The target is the holo-[acyl-carrier-protein] synthase from Eubacteriales, shown here as a sequence that may be one domain of it.

Target sequence: MLAGLCRATAIPATRRATGCSVLALNQRGSAMIEIGTDLVLVSRMEKSLQIPGFAERVFSQPERAYCKTTESFAGIFAAKEAYYKALGTGLQLPLNALTVLHDDRGKPYFDGKRSAKLSISHDGDYAVATVLLLE

Starting binder, a 63-residue minibinder: MSFREYASRLELLPLLPVILRIQAMIEELEATGAEFSDEGFTLAELKEMRRQGLEIHRRKRWQ

Predicted structure:
Amino acid sequence: MLAGLCRATAIPATRRATGCSVLALNQRGSAMIEIGTDLVLVSRMEKSLQIPGFAERVFSQPERAYCKTTESFAGIFAAKEAYYKALGTGLQLPLNALTVLHDDRGKPYFDGKRSAKLSISHDGDYAVATVLLLE
Amino acid sequence: MSFREYASRLELLPLLPVILRIQAMIEELEATGAEFSDEGFTLAELKEMRRQGLEIHRRKRWQ
Repeated sequence: MLAGLCRATAIPATRRATGCSVLALNQRGSAMIEIGTDLVLVSRMEKSLQIPGFAERVFSQPERAYCKTTESFAGIFAAKEAYYKALGTGLQLPLNALTVLHDDRGKPYFDGKRSAKLSISHDGDYAVATVLLLE
Repeated sequence: MSFREYASRLELLPLLPVILRIQAMIEELEATGAEFSDEGFTLAELKEMRRQGLEIHRRKRWQ
């Protein structure tokens, strides 16, 4: 729910009190934060990138132009996995329909997904991404 | 054929590349109207294999 004011309900209280519907209401009637995280082994990404056509199917053209290392590809892939984990749908194809961009400071974000917040970290052989959906 | 049987034939590939290989065959059949892919699968078989593969991928990644 946005900004504290959001305690006002659009749904009558009696609907919120009905049994199993009340339990599900936390997912439909309130400001929900969903989270997804994903960890990607860079050496596995390296092997996948050697498969003809893989990069083109997983990464959009702007992403392929941006990525200069396998580590960058692994980070962006982790971001996409984390995004779909937060959505709760499982992967949705095509993966290259989702684009990670970077702002002037190098901070990653999803193109056209204002309510999805993204962070990517790299250490050693791994990339990790976390996505928060604020809807 | 199940996704797992197909993937086992391609055991040197990670699961996502196998799913994408299946997706490419689906796209080719849909574009051409052919009854069978170049590996001998129908569209219905490929779609079921894709569903199974995406579910396995989801289960492994959501742990």

The structures and the changes in binding described here are a computational model's predictions; none of them was observed in an experiment.

The first variant combined E27→L, L54→K and R58→M. In the starting binder, E27 on helix 2 formed a salt bridge with the target's R57. On helix 3, L54 made slight contact with the target's L91, and R58 lay against its G90. The variant was far less likely to bind, by the model, which could not place the new side chains reliably. Leucine cannot pair with the charge on R57, which may have contributed to the loss.

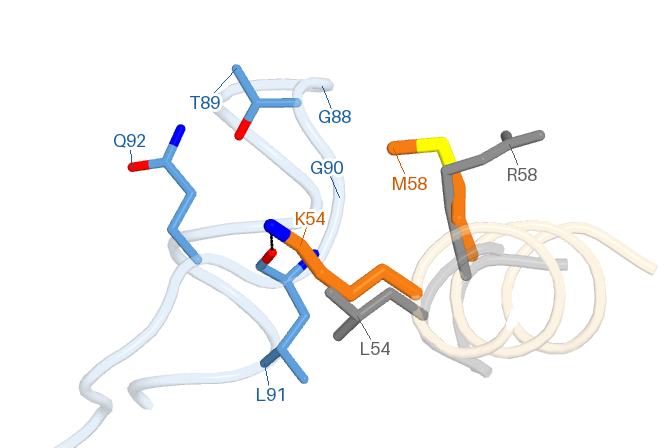
Close-up of R58→M and L54→K, with the old side chains gray, the new ones orange and the target's G88, T89, G90, L91 and Q92 blue. Each close-up shows one of several predicted models, with close polar atoms joined by dashes; a bond that most other predictions lack is treated as absent in the text.

The next variant carried Q23→Y, A24→E and R61→N. On the binder's helix 2, Q23 touched the target's L93 and A24 sat at the edge of R57. On helix 3, R61 formed salt bridges with the target's D38 and E81, while its backbone hydrogen-bonded to K85. The model predicted a large loss and gave no dependable placement for the new residues. The contacts therefore do not show which change mattered.

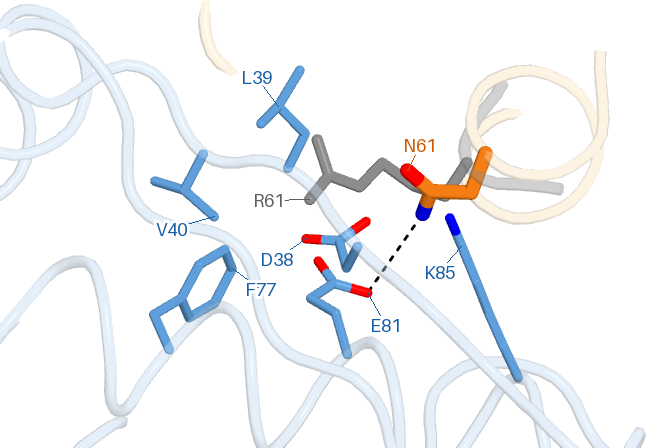
Close-up of R61→N, with the target's D38, L39, V40, F77, E81 and K85.

A third variant changed three neighbors on helix 2: L13→F, P14→A and P17→A. L13 had rested on the target's I51, P14 had lightly touched S48 and I51, and P17 had covered I51 and F54. This was a predicted gain, and all three changes were carried into the working design. F13 now reached the target's V40, R44, M45 and F77, probably helped by its larger nonpolar ring. A14 had no lasting contact and A17 only grazed I51. Elsewhere, the binder's E11 gained a salt bridge with the target's R44, and R61 now lay near the like-charged K85.

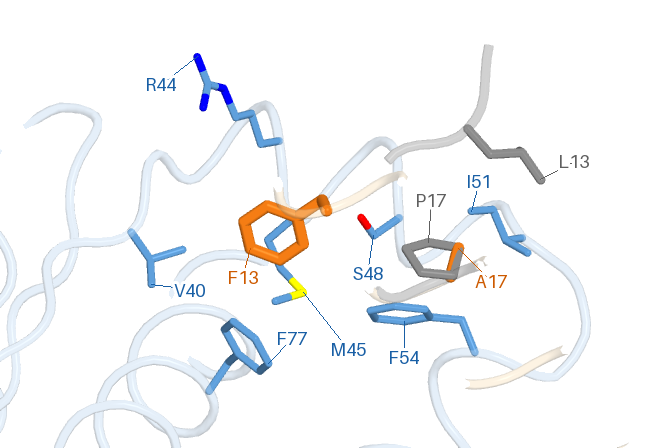
Close-up of L13→F and P17→A, the old binder laid onto the new pose, with the target's V40, R44, M45, S48, I51, F54 and F77.

From there, L16→M, A24→K and R61→W were tried together. L16 was in contact with the target's F54 and F77, A24 was at the margin of R57, and R61 still held D38 and E81. By the model, binding became much less likely. The binder shifted; M16 kept F77 but exchanged F54 for L91, and W61 lay across E81, Y84, K85, G90 and L91 without the salt bridges. K24 remained beside R57, where two positive charges would be expected to repel.

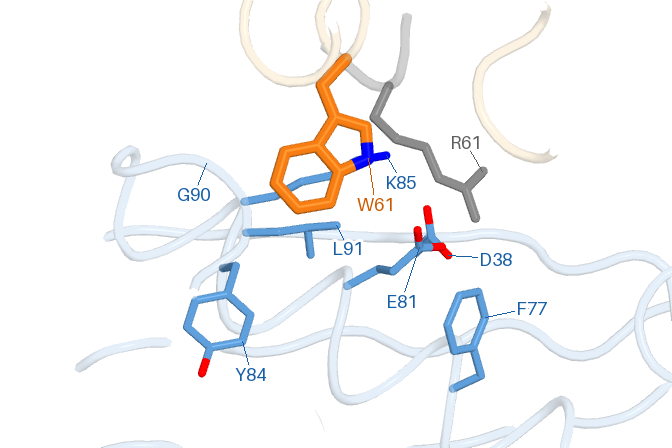
Close-up of R61→W, with the target's D38, F77, E81, Y84, K85, G90 and L91.

E11→K, E27→A and W62→L came next. E11, in the loop before helix 2, paired with the target's R44; E27 paired with R57; and W62 on helix 3 covered K85. The predicted loss was large, and the model was unsure where the replacements would sit. A likely factor is charge: lysine would face R44 with a like charge, and alanine offers R57 no partner.

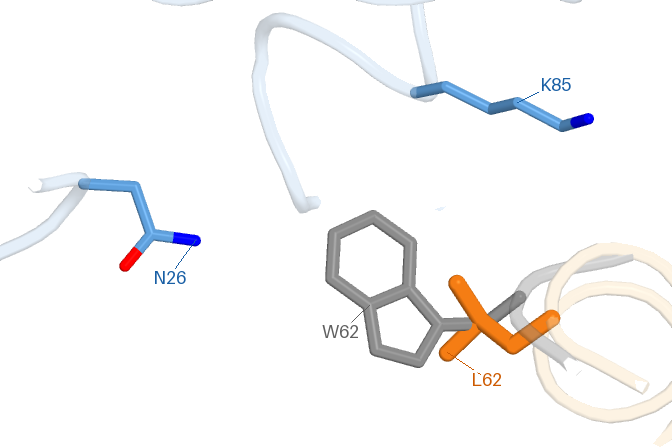
Close-up of W62→L, the variant laid onto the earlier design's pose, with the target's N26 and K85.

Another variant held F13→M, L20→M and R61→H. F13 touched the target's V40, R44, M45 and F77, L20 touched F54 and R57, and R61 bridged to D38 and E81. It was less likely to bind, by the model, though the drop was not among the large ones. After a shift of the binder, M13 gave up V40 for F54, M20 gave up F54 for L93, and H61 hydrogen-bonded to D38 and E81. The binder's H57 lost its hydrogen bond to E81. So many contacts survived that they do not clearly explain the result.

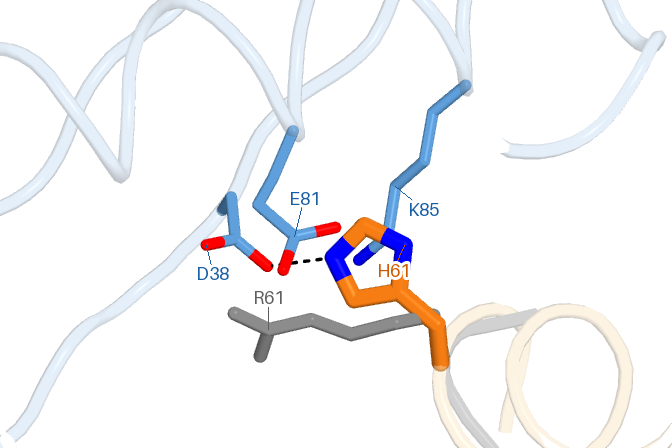
Close-up of R61→H, the old binder laid onto the new pose, with the target's D38, E81 and K85.

The following changes were L20→M, A24→L and R50→H. In the working design L20 rested on the target's F54 and R57, A24 skirted R57, and R50 on helix 3 touched L93. The outcome was a large predicted loss, with no trustworthy position for any of the three. Leucine is bulkier than alanine and may have crowded the spot near R57.

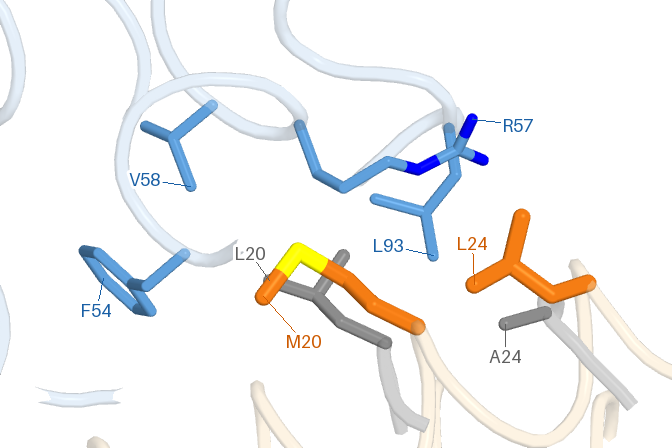
Close-up of L20→M and A24→L, with the target's F54, R57, V58 and L93.

F13→N, L16→R and E27→D were then combined. F13 and L16 shared contact with the target's F77, the former also meeting V40, R44 and M45 and the latter F54, while E27 paired with R57. The model judged this variant far less likely to bind and did not settle on an arrangement for it. Polar asparagine and charged arginine are probably poor substitutes among these largely nonpolar neighbors.

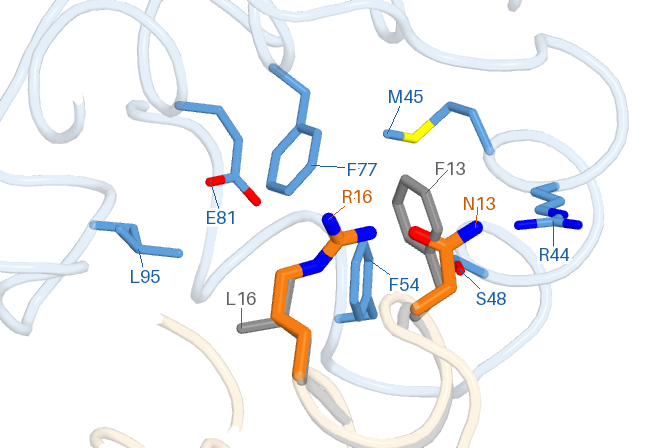
Close-up of F13→N and L16→R, the variant laid onto the earlier design's pose, with the target's R44, M45, S48, F54, F77, E81 and L95.

E11→F, F13→M and L16→M affected the salt bridge to the target's R44 and the two nonpolar side chains that met at F77. A large loss was predicted, again without a reliable placement. Phenylalanine at position 11 cannot pair with R44's charge, a plausible part of the cause.

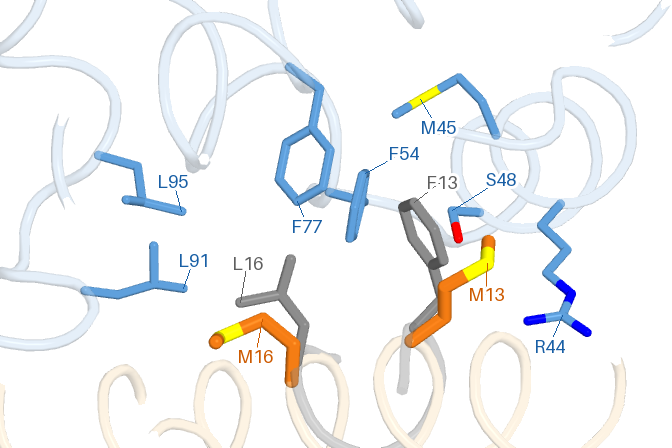
Close-up of F13→M and L16→M, the variant laid onto the earlier design's pose, with the target's R44, M45, S48, F54, F77, L91 and L95.

One variant joined F13→Q and L16→Y to L54→I. F13 and L16 had the contacts already described, and L54 now lay against the target's L93. Binding was much less likely, by the model, and the new contacts could not be read with confidence. Glutamine is polar and probably suits the surroundings of M45 and F77 less well than phenylalanine.

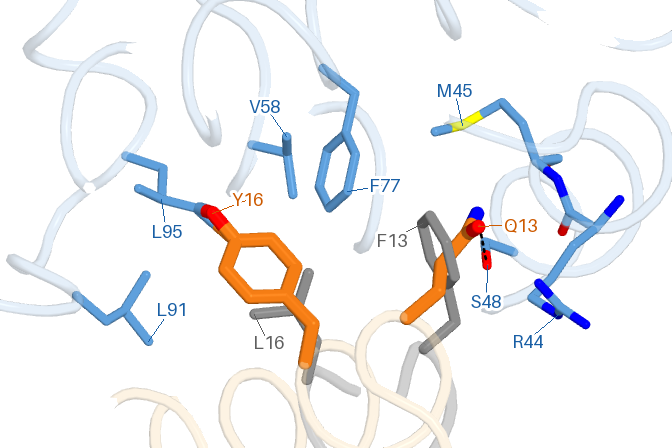
Close-up of F13→Q and L16→Y, with the target's R44, M45, S48, V58, F77, L91 and L95.

E11→S, R58→A and R61→I removed three charged side chains, which had engaged the target's R44, G90, and D38 with E81, respectively. The predicted loss was large. S11 and A58 kept only slight contact with R44 and G90, while I61 lay on E81 and K85; the binder's H57 also lost its hydrogen bond to E81. Uncharged serine could not replace the salt bridge to R44, which may have weakened that end of the interface.

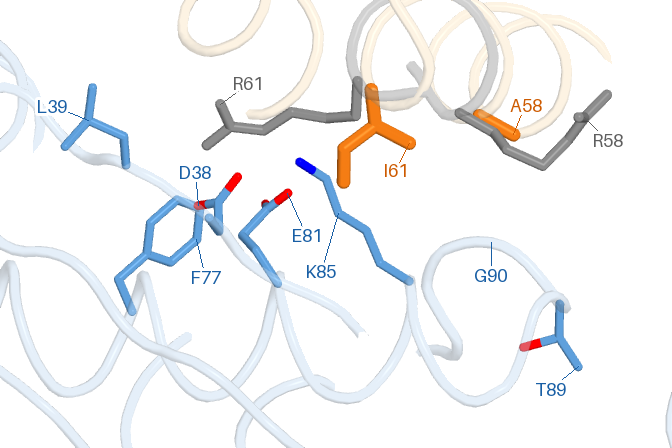
Close-up of R61→I and R58→A, with the target's D38, L39, F77, E81, K85, T89 and G90.

Three aromatic replacements on helix 2 followed: F13→Y, L20→Y and Q23→F. The old residues touched, in turn, the group around the target's R44 and F77, then F54 with R57, and then L93. This too was far less likely to bind, by the model, and its side chains had no settled positions. The contacts give no explanation.

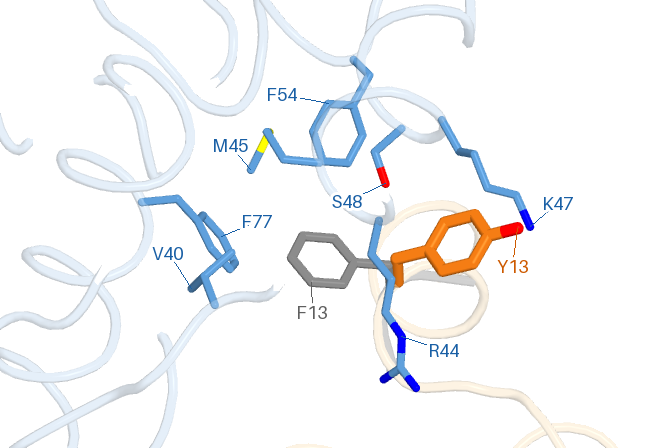
Close-up of F13→Y, the variant laid onto the earlier design's pose, with the target's V40, R44, M45, K47, S48, F54 and F77.

F13→Y returned with L16→G and R61→Y, replacing the binder's contacts to F77 from positions 13 and 16 and its salt bridges to D38 and E81. The result was a predicted loss of moderate size. Y13 kept all of F13's contacts and added hydrogen bonds to S48 and the backbone of R44. Y61 hydrogen-bonded to the backbone of L91 and touched Y84, K85 and G90. G16 had no lasting contact; without a side chain it could not cover F54 and F77, a likely weakness.

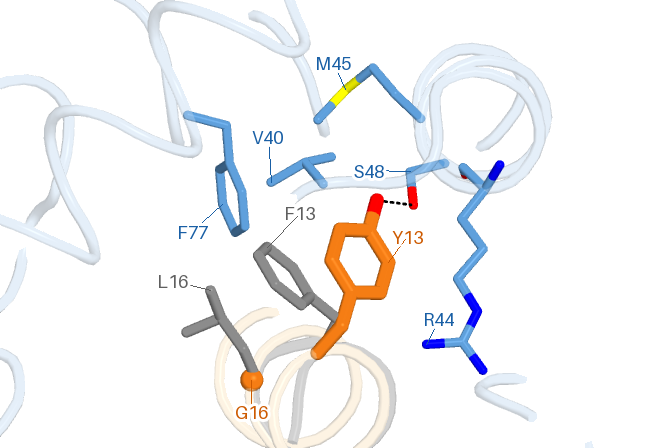
Close-up of F13→Y and L16→G, the old binder laid onto the new pose, with the target's V40, R44, M45, S48 and F77.

Next came E11→W, L20→W and H57→Y. E11 paired with the target's R44, L20 touched F54 and R57, and H57 on helix 3 hydrogen-bonded to E81 and lay on L91. The model predicted a large loss and offered no firm view of the new contacts. Tryptophan at position 11 lacks the negative charge that had matched R44, which may be one reason.

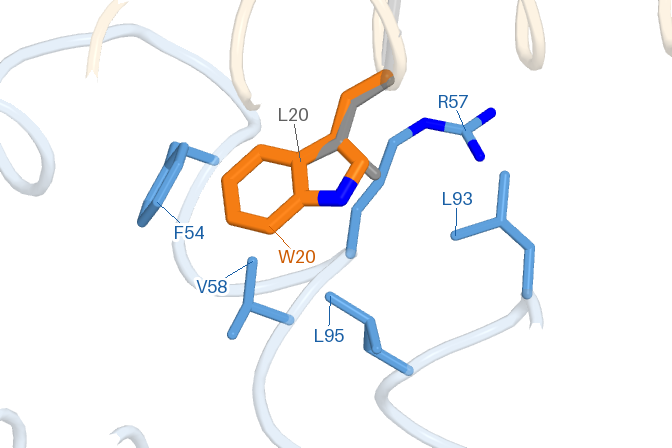
Close-up of L20→W, the variant laid onto the earlier design's pose, with the target's F54, R57, V58, L93 and L95.

L16→K, A17→L and L54→A replaced residues near the target's F54 and F77, I51, and L93. By the model, this variant was far less likely to bind, with no dependable arrangement. Lysine's charge is probably unwelcome where L16 had met two phenylalanines.

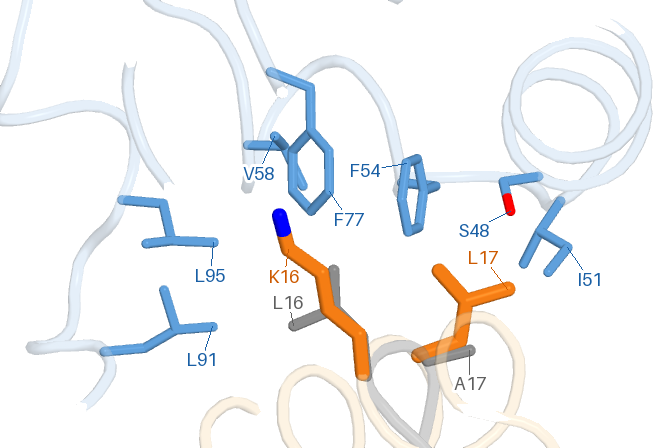
Close-up of L16→K and A17→L, the variant laid onto the earlier design's pose, with the target's S48, I51, F54, V58, F77, L91 and L95.

With E11→D, L16→R and R61→T, the working design's acid at position 11, nonpolar contact at 16 and salt bridges at 61 were all altered. A large loss was predicted, and the binder adopted a different placement. D11 still paired with the target's R44, and R16 formed salt bridges with D38 and E81, while T61 touched only K85. Arginine at 16 kept F77 but lost F54, perhaps too little nonpolar cover.

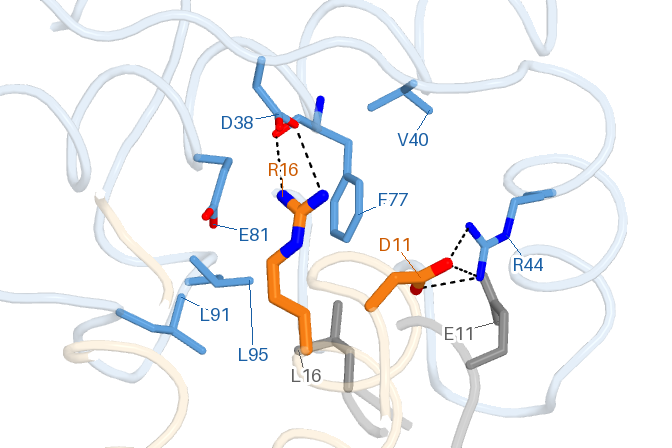
Close-up of L16→R and E11→D, with the target's D38, V40, R44, F77, E81, L91 and L95.

F13→L, H57→Y and R61→S were tried together. F13 had touched the target's V40, R44, M45 and F77; H57 had engaged E81 and L91; R61 had bridged to D38 and E81 while lying close to K85. This variant was more likely to bind, by the model, and became the working design with all three changes. L13 kept R44, M45 and F77. Y57 retained the hydrogen bond to E81 and lay on both E81 and L91, its aromatic ring probably adding useful surface. S61 kept only the backbone hydrogen bond to K85, and the binder's A17 gained F54. The gain belongs to the set, not to any one change.

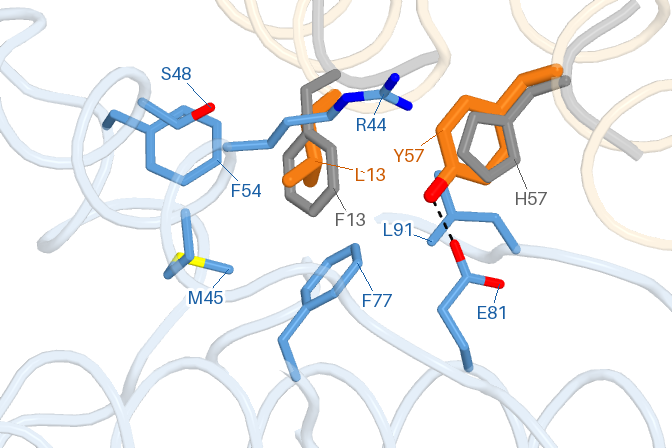
Close-up of F13→L and H57→Y, with the target's R44, M45, S48, F54, F77, E81 and L91.

A17→Y, Q23→D and S61→R were then made on this design, where A17 touched the target's F54, Q23 touched L93, and S61 met K85 through its backbone. The predicted loss was large, even though R61 restored the salt bridges to D38 and E81 and D23 formed one with R57. Y17 touched I51 instead of F54, so the bulkier side chain may have fitted less well than alanine.

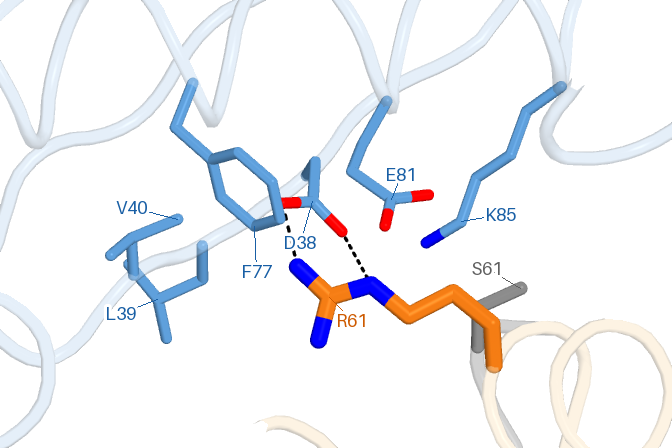
Close-up of S61→R, with the target's D38, L39, V40, F77, E81 and K85.

The last variant contained A24→V, E27→K and L54→I. A24 and L54 made only slight contact with the target's R57 and L91, whereas E27 held its salt bridge to R57. It was much less likely to bind, by the model, and the binder shifted. V24 now lay on R57 and I54 skimmed L91 and L93, but K27 had no lasting contact, probably because its positive charge matched that of R57.

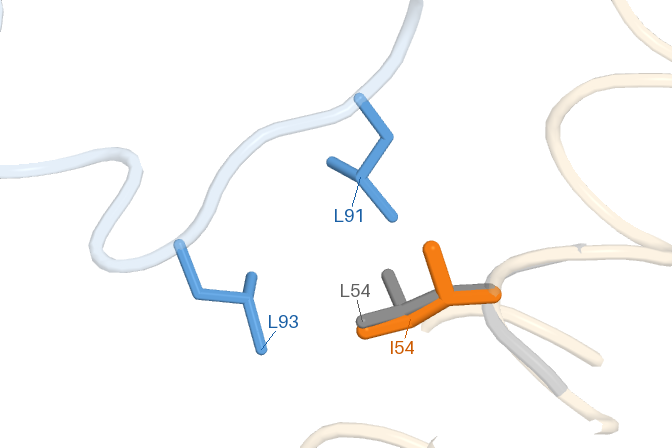
Close-up of L54→I, with the target's L91 and L93.

The best design was therefore the one from the variant with F13→L, H57→Y and R61→S. It differs from the starting binder by P14→A, P17→A, H57→Y and R61→S, since position 13 returned to leucine, and it is far more likely to bind than that start, by the model.

Final binder: MSFREYASRLELLALLAVILRIQAMIEELEATGAEFSDEGFTLAELKEMRRQGLEIYRRKSWQ

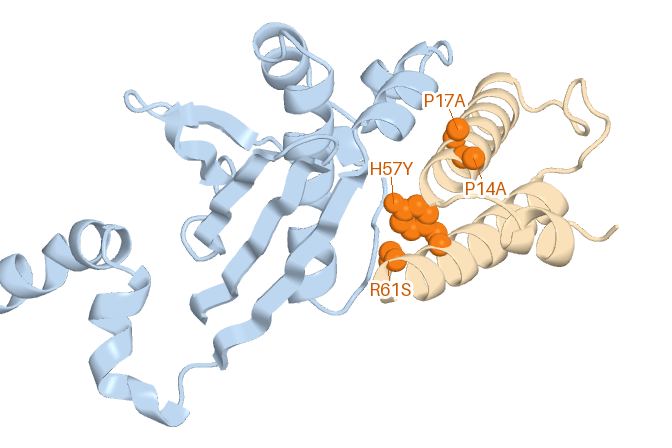
The whole final complex, target pale blue and binder pale orange, with the side chains that differ from the start as orange spheres.

For this target, the predictions favor a nonpolar face on the binder's helix 2. Leucine at 13, 16 and 20 covers the target's M45, F54, F77 and L95; phenylalanine also served at 13, while polar or charged replacements at 13 and 16 appeared only in losing variants. Small alanine is favored at 17 and 24, where every larger side chain tried came with a loss. Acids suit positions 11 and 27, facing R44 and R57, and removing or reversing those charges is best avoided. Keeping the charge was not sufficient, however, as the variants with aspartate at either position also lost.

On helix 3, tyrosine at 57 is favored for E81 and L91, although it also occurred in one losing set. Serine at 61 belongs to the best design, so salt bridges to D38 and E81 do not seem essential there; other replacements for arginine lost in company with other changes. Q23, L54, R58 and W62 are safest kept, as no change to them accompanied a gain. Because every variant combined three changes, these are preferences for whole sets, and the share of each position remains uncertain.